The target is a DUF5667 domain-containing protein from an Acidobacteriota bacterium.

Target sequence, possibly one domain of the protein: MKRLLLIPLLCSVSFGAPADKKDSPEQQSAARIEELKQKVARDSEKDLCIDSAELVRELVEEFDFRMSATKLEAAQQALTDIGTYADKARDGAKNTHHKLKQAELTLHKASRRLADIAQSSAVENRAAIMAIVKRIEAADDEVLNQLFKH

Starting nanobody, numbered sequentially rather than by an antibody scheme: QVQLVESGGGLVQAGGSLRLACIASGRTSIIVIIAWFRQAPGKEREFVAAIKWGTGGTYYGESVKGRFTISRDNAKNTVYLQMNRLKPEDTAVYFCAARVPTPDDDDPGNYFRFWGQGTQVTVSS

Modelled complex:
């Protein structure tokens, strides 16, 4: 199993404000991720694909944030989770016709976003990130197979 | 923003072949999928084949799998549909369509945003 290598710190990240008018992007993303994980945990076959796809999209942004903040353990967990929920979206696609166009749009955007993050990352991290991109792409391909079958 | 023009339709006897072309122009760099659909009189539009613009992955409707081949010439911004072993039930108007996602693309009803005018394929028995 490949391990995520240390990523050089990028110093241009904006910081969230203390206790002011709105939650930081980190807090908003973490709240949405927890909400989506709870939904996926309770999902029927109908909703598993679309809800897992939405979680994948949110986890890609969590990964980018944690990488930029040099929170490498959390970044590795987010990357692992992306793969897990991409696989759930792929498996869920086989058992539903519900919201397959929406799931495809979401998975495609997530794969492109994560591929862009890989390209801007340190060379030693690109292979690990691209391996997860391929799992999102495999989920997108399964959704396309089901979408164009029906 | 994206314009699609089909060509290559016509009359052919059963068992024959035709090659359709879908020529894309305009902002072609934002296309992610080109697909072919067909519609016979009185029938609903049917998916035929699709190709991913970047990776070249291909998808086929069950009724055409093994007989039709979709391909792309990136230099010409053209997608081809090679149709072999044509049957009378392949008779239809054939349309190409482009999927172009936008940042606010939440509407699955507009999944393919751009469409050609269509080209008639008629297969006589």
């Amino acid at each position: 199993m490949k391990r995520l290598l240390l990523i050089p710190l990028l110093c241009s990240v904006s910081f969230g404000a203390p206790a002011d008018k709105k939650d930081s992007p980190e807090q908003q993303s973490a709240a949405r991720i927890e909400e989506l994980k709870q939904k996926v945990a309770r999902d029927s076959e109908k909703d598993l694909c679309i809800d897992s796809a939405e979680l994948v999209r949110e986890l890609v942004e969590e990964f980018d944030f944690r990488m930029s903040a040099t929170k490498l353990e959390a970044a590795q967990q987010a990357l692992t989770d992306i793969g897990t929920y991409a696989d759930k979206a792929r498996d869920g696609a086989k058992n539903t016709h519900h919201k397959l166009k929406q799931a495809e749009l979401t998975l495609h955007k997530a794969s492109r976003r994560l591929a862009d993050i890989a390209q801007s990352s340190a060379v030693e991290n690109r292979a690990a990130i691209m391996a997860i991109v391929k799992r999102i792409e495999a989920a997108d391909d399964e959704v396309l197979n089901q979408l164009f079958k029906h | 923003q994206v314009q699609l023009v089909e060509s290559g339709g016509g009359l052919v006897q059963a068992g024959g072949s035709l090659r359709l072309a879908c020529i894309a122009s305009g902002r072609t760099s934002i296309i992610v999928i080109i697909a072919w659909f067909r519609q016979a009189p009185g029938k609903e539009r049917e998916f035929v084949a699709a190709i991913k613009w970047g990776t070249g992955g291909t998808y086929y409707g069950e009724s055409v799998k093994g007989r039709f081949t979709i391909s792309r010439d990136n230099a010409k911004n053209t997608v081809y549909l090679q149709m072999n072993r044509l049957k009378p039930e392949d008779t239809a108007v054939y349309f190409c369509a482009a999927r172009v996602p936008t940042p606010d693309d939440d509407d699955p009803g507009n999944y393919f945003r751009f469409w050609g005018q269509g080209t008639q394929v008629t297969v006589s028995s």

All structures and binding changes described here are computational predictions, not experimental observations.

## Round 1: K52R

What happens when K52R exchanges one basic residue for another in CDR2? The nanobody is predicted to bind more weakly. Its Lys52 forms a salt bridge with the target's Asp141 and rests against Leu144, whereas the arginine variant cannot be placed with confidence. Arginine keeps the charge, so its longer reach and broader tip may be the difficulty. The starting sequence remains the working design.

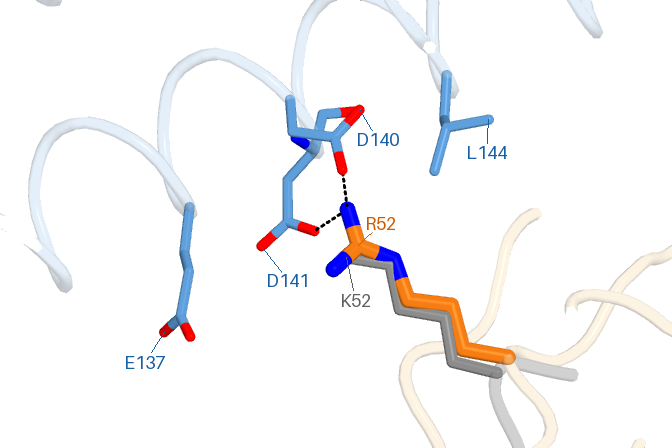
K52R near the target's Asp140, Asp141 and Leu144, with the old side chain gray, the new one orange and target residues blue. Dashes in these pictures mark polar contacts in a single prediction; some don't hold up in repeat predictions, and the text doesn't count them.

## Round 2: Y111P

How does the nanobody respond to Y111P in CDR3? Predicted affinity decreases sharply. The binder's Tyr111 lies against Lys101, Glu104, Leu105 and Leu147 of the target and hydrogen-bonds to Glu104. No reliable pose emerges with proline, which has neither the reach nor the hydroxyl for these contacts and may also distort the loop. Tyrosine stays.

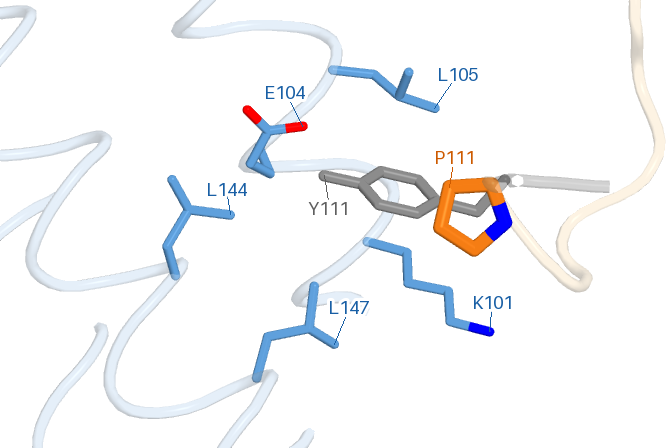
Y111P overlaid on the working design's pose, beside the target's Lys101, Glu104, Leu105 and Leu147.

## Round 3: Y111R

And if the same position takes a long, charged side chain, with Y111R? This is expected to hurt badly. Arginine could in principle pair with the target's Glu104, but it would also bring positive charge near Lys101 and remove the ring that covers Leu105 and Leu147. The modelled complex is too uncertain to confirm that explanation, and the substitution is dropped.

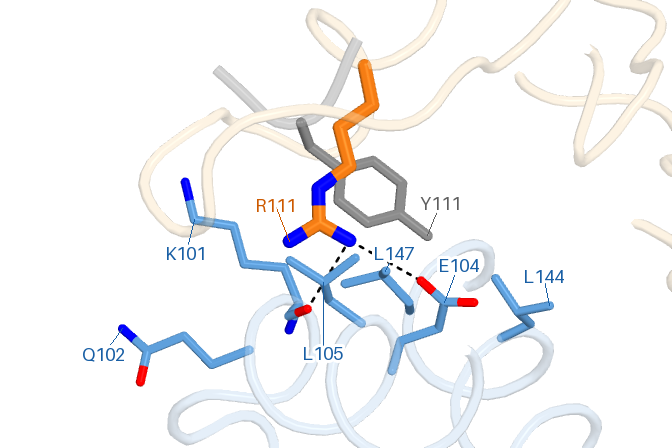
Y111R with the target's Lys101, Glu104, Leu105 and Leu147.

## Round 4: Y59M

What does Y59M do in CDR2? The variant is predicted to bind much more weakly and is set aside. The binder's Tyr59 spreads across the target's Leu144, Asn145 and Phe148, while the methionine version has no trustworthy placement. Methionine is hydrophobic, but a thin, flexible chain probably covers this stretch of helix less well than a flat ring.

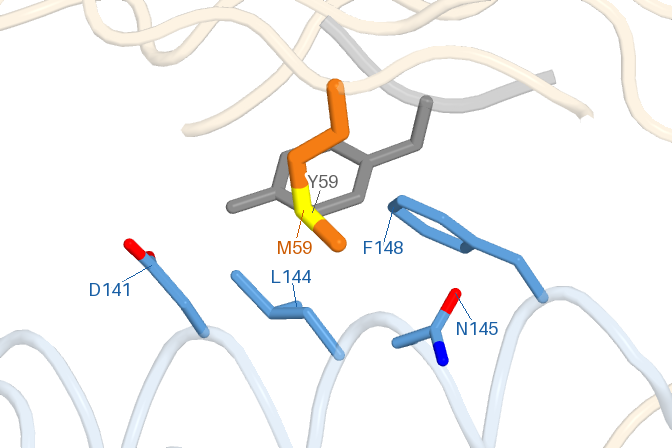
Y59M next to the target's Leu144, Asn145 and Phe148.

## Round 5: P108A and Y111G

What follows when P108A and Y111G are made together in CDR3? Predicted affinity falls steeply. The binder's Pro108 sits against the target's Lys101 and Gln102, next to the patch that Tyr111 covers. Alanine and glycine strip away contact surface and probably loosen the loop, and the variant's position on the target is unresolved. Losing the tyrosine may be explanation enough, but the shares cannot be separated. Neither substitution is kept.

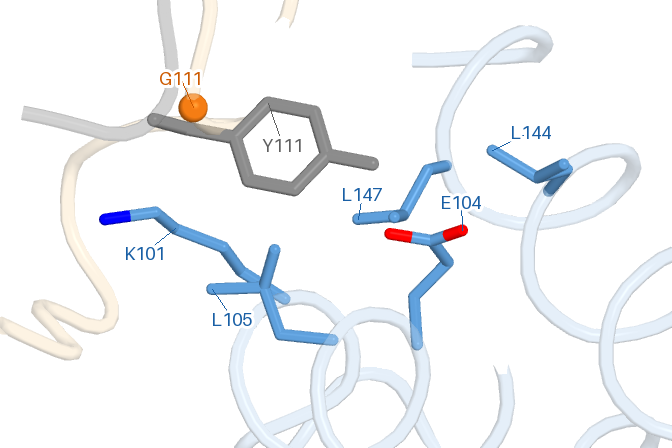
Y111G, from the paired substitution, near the target's Lys101, Glu104, Leu105 and Leu147.

## Round 6: K52Y

How does an aromatic ring fare in CDR2 with K52Y? It is expected to hurt a great deal. Tyrosine cannot reproduce the lysine's salt bridge to the target's Asp141, and no dependable pose shows whether it still meets Leu144. Together with the arginine result, this suggests that both the charge and the slim shape of lysine matter, so Lys52 is retained.

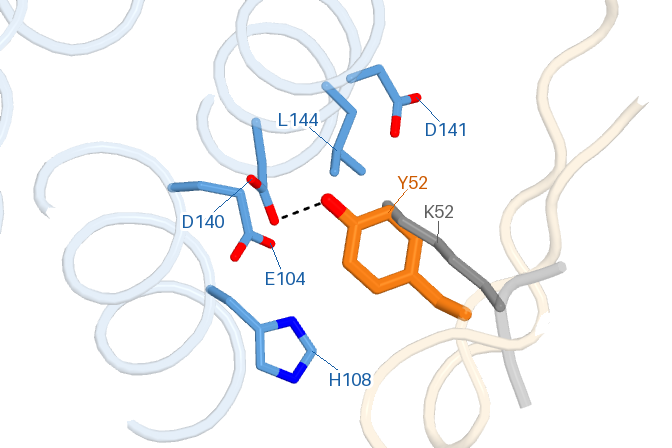
K52Y among the target's Asp140, Asp141 and Leu144.

## Round 7: I33W

What is the effect of I33W in CDR1? The nanobody is predicted to bind far more weakly. Its Ile33 makes a compact hydrophobic contact with the target's Leu144, which Lys52 and Tyr59 of the binder also touch. Tryptophan may simply be too bulky for this shared space, although the variant's pose is too doubtful to demonstrate a clash. The working design is unchanged.

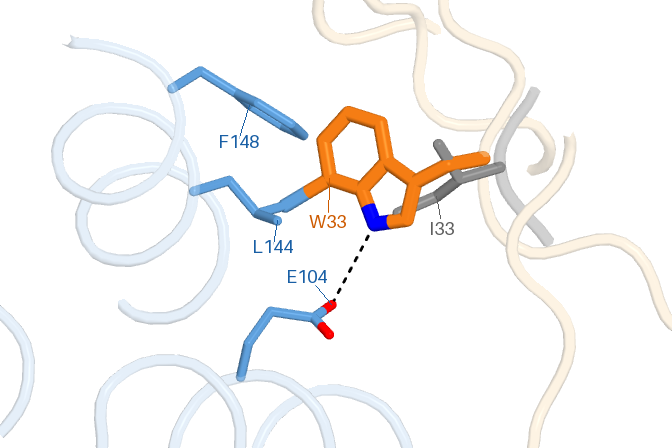
I33W beside the target's Glu104, Leu144 and Phe148.

## Round 8: Y59K

What comes of placing a positive charge in CDR2 with Y59K? Predicted affinity decreases greatly, and the substitution is discarded. The tyrosine's contacts with the target's Leu144, Asn145 and Phe148 give way to an uncertain arrangement. Lysine's charge is a poor match for this largely nonpolar surface, but uncharged methionine also fares badly, so the missing ring is the likelier common cause.

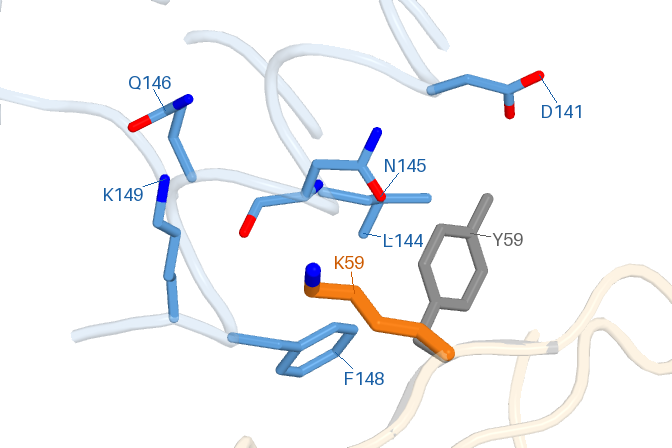
Y59K superimposed on the working design's pose, near the target's Leu144, Asn145 and Phe148.

## Round 9: Y111I

Where does Y111I, a branched hydrophobic replacement in CDR3, leave the design? It is predicted to bind much more weakly, again without a credible pose. Isoleucine might suit the target's Leu105 and Leu147, but it is shorter than tyrosine and cannot hydrogen-bond to Glu104. Proline, arginine, glycine and isoleucine all lack an aromatic ring with a polar tip, and that combination seems to be what the site favors. Tyr111 remains.

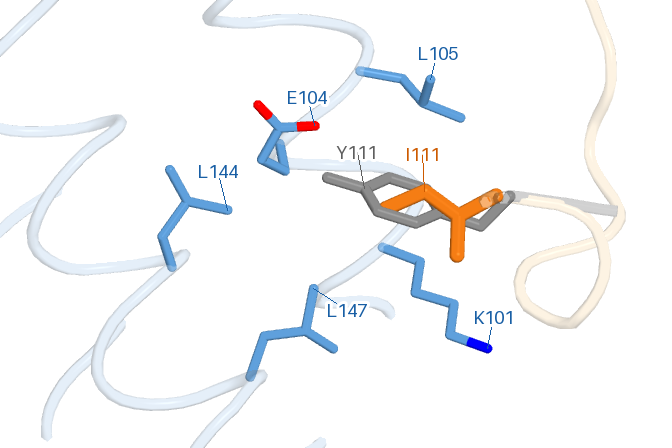
Y111I laid over the working design's pose, with the target's Lys101, Glu104, Leu105 and Leu147.

## Round 10: D105N

What happens when D105N removes a negative charge from CDR3? This is expected to help, and it enters the working design. The binder's Asp105 lies against the target's Leu105, whereas the asparagine holds no lasting contact with the target. Taking a charge away from a leucine could be favorable, but the contacts themselves do not explain the gain.

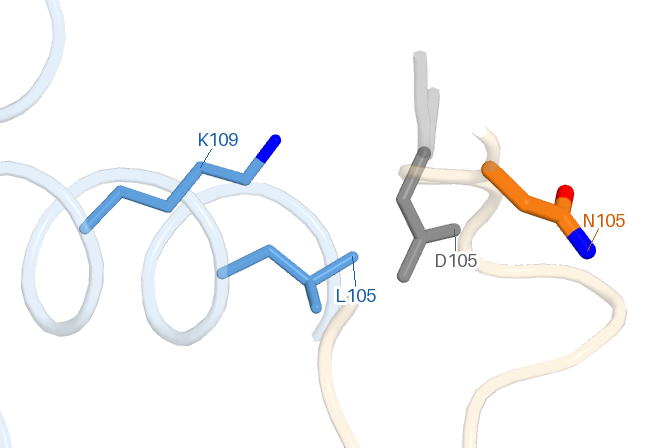
D105N near the target's Leu105 and Lys109.

## Round 11: P101D

How does P101D in CDR3 affect the new working design? The nanobody is predicted to bind much more tightly. Its Pro101 only leans on the target's His108, while the aspartate hydrogen-bonds to that histidine and forms a salt bridge with Arg112. A short acidic side chain appears well matched to this basic part of the helix. Asp101 is carried forward alongside Asn105.

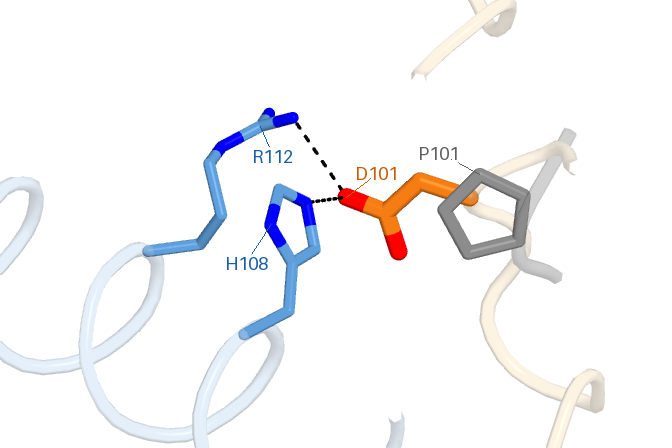
P101D with the target's His108 and Arg112.

## Round 12: P108F

What does a larger ring do in CDR3, with P108F? Predicted affinity decreases. In the working design, the binder's Pro108 nestles against the target's Lys101, Gln102 and Leu105, and phenylalanine keeps only the contacts with Gln102 and Leu105. The binder's Arg99 gains contact with Leu105, but its Asp106 loses a salt bridge to the target's Lys109. Proline may be holding the loop in a shape that serves its neighbors, and it stays.

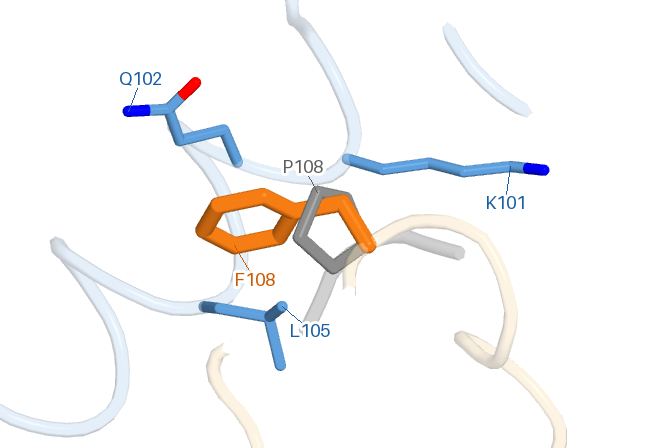
P108F beside the target's Lys101, Gln102 and Leu105.

## Round 13: Y59W and N105E

What results from combining Y59W in CDR2 with N105E in CDR3? The variant is predicted to bind more tightly and becomes the working design. Trp59 preserves the tyrosine's contacts with the target's Leu144, Asn145 and Phe148, extends to Asp141 and adds a hydrogen bond to Asn145. The binder's Asn105 only grazes the target's Leu105 and Lys109, and Glu105 merely brushes Lys109.

Elsewhere, the binder's Lys52 gains a salt bridge to Asp140, its Arg99 settles against Leu105, and its Asp106 hydrogen-bonds to Gln102. The tryptophan's contacts fit the idea that position 59 favors a broad ring, but neither substitution is tested alone, so the credit belongs to the pair.

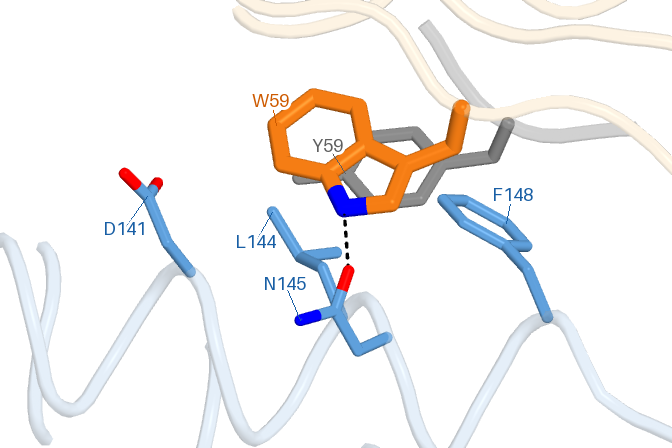
Y59W, from the paired substitution, with the target's Asp141, Leu144, Asn145 and Phe148.

## Round 14: R99Y

What changes with R99Y, near the start of CDR3? The substitution is expected to hurt severely and is not kept. The binder's Arg99 lies along the target's Glu104 and Leu105 and forms a salt bridge with Glu104. Tyrosine touches these as well as Lys101, Leu144 and Leu147, and hydrogen-bonds to Glu104 and the backbone of Lys101.

However, the salt bridge is gone and the nanobody shifts on the target. Its Ile33 now meets Phe148 and its Asp101 pairs with Lys109, but its Thr102 loses a backbone hydrogen bond to Lys109 and its Asp106 lets go of Gln102. The new contacts apparently do not repay the lost charge pair and the displaced loop.

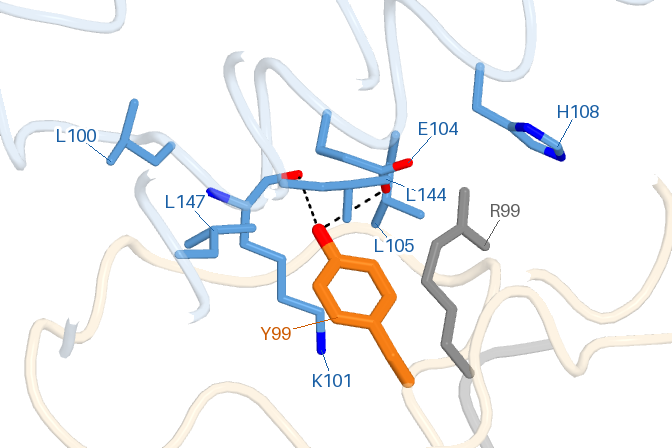
R99Y among the target's Lys101, Glu104, Leu105, Leu144 and Leu147.

## Round 15: D101I and D106W

How does CDR3 fare with D101I and D106W together? Predicted affinity decreases by a wide margin. The binder's Asp101 has a salt bridge to the target's Arg112, whereas isoleucine finds no stable partner. Its Asp106 hydrogen-bonds to Gln102, pairs with Lys109 and touches Gln102 and Leu105, while tryptophan only rests on Gln102. The binder's Pro108 also slips off Leu105. Removing these acids from a basic surface probably explains the loss, though their separate effects are unknown. Both aspartates stay.

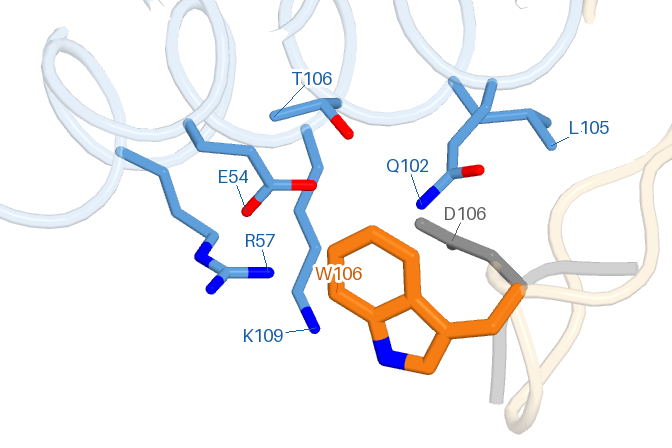
D106W, from the paired substitution, near the target's Gln102, Leu105 and Lys109.

## What the predictions favor

The best design is the one from round 13, carrying Y59W, P101D and D105E, the last reached by way of asparagine. It has a confidently modelled interface and is predicted to bind much more tightly than the starting nanobody.

Its sequence is: QVQLVESGGGLVQAGGSLRLACIASGRTSIIVIIAWFRQAPGKEREFVAAIKWGTGGTWYGESVKGRFTISRDNAKNTVYLQMNRLKPEDTAVYFCAARVDTPDEDDPGNYFRFWGQGTQVTVSS

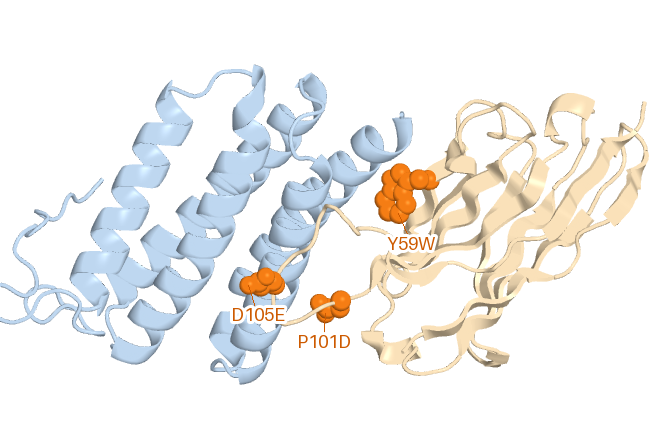
The whole final complex, with the target pale blue, the binder pale orange and side chains that differ from the start as orange spheres.

The target offers helical surfaces with a hydrophobic center and charged edges. Over the center, the predictions favor aromatic rings: the binder's Tyr111 covering Leu105 and Leu147 while hydrogen-bonding to Glu104, and tryptophan or tyrosine at binder position 59 across Leu144, Asn145 and Phe148. The binder's compact Ile33 suits Leu144. Its Phe47, Ala50 and Phe112 meet Phe148 and its Val32 meets His108, though these positions are untested.

At the edges, the predictions favor complementary charges: the binder's Lys52 for Asp140 and Asp141, its Arg99 for Glu104, its Asp101 for Arg112 and its Asp106 for Lys109. Proline at binder position 108 fits against Lys101, Gln102 and Leu105, while binder position 105 makes little direct contact and shows no clear charge preference.

The predictions argue against removing the rings at binder positions 59 and 111, adding bulk at 33, 52 or 108, and trading salt bridges for hydrophobic contact, even when the new side chain touches more of the target.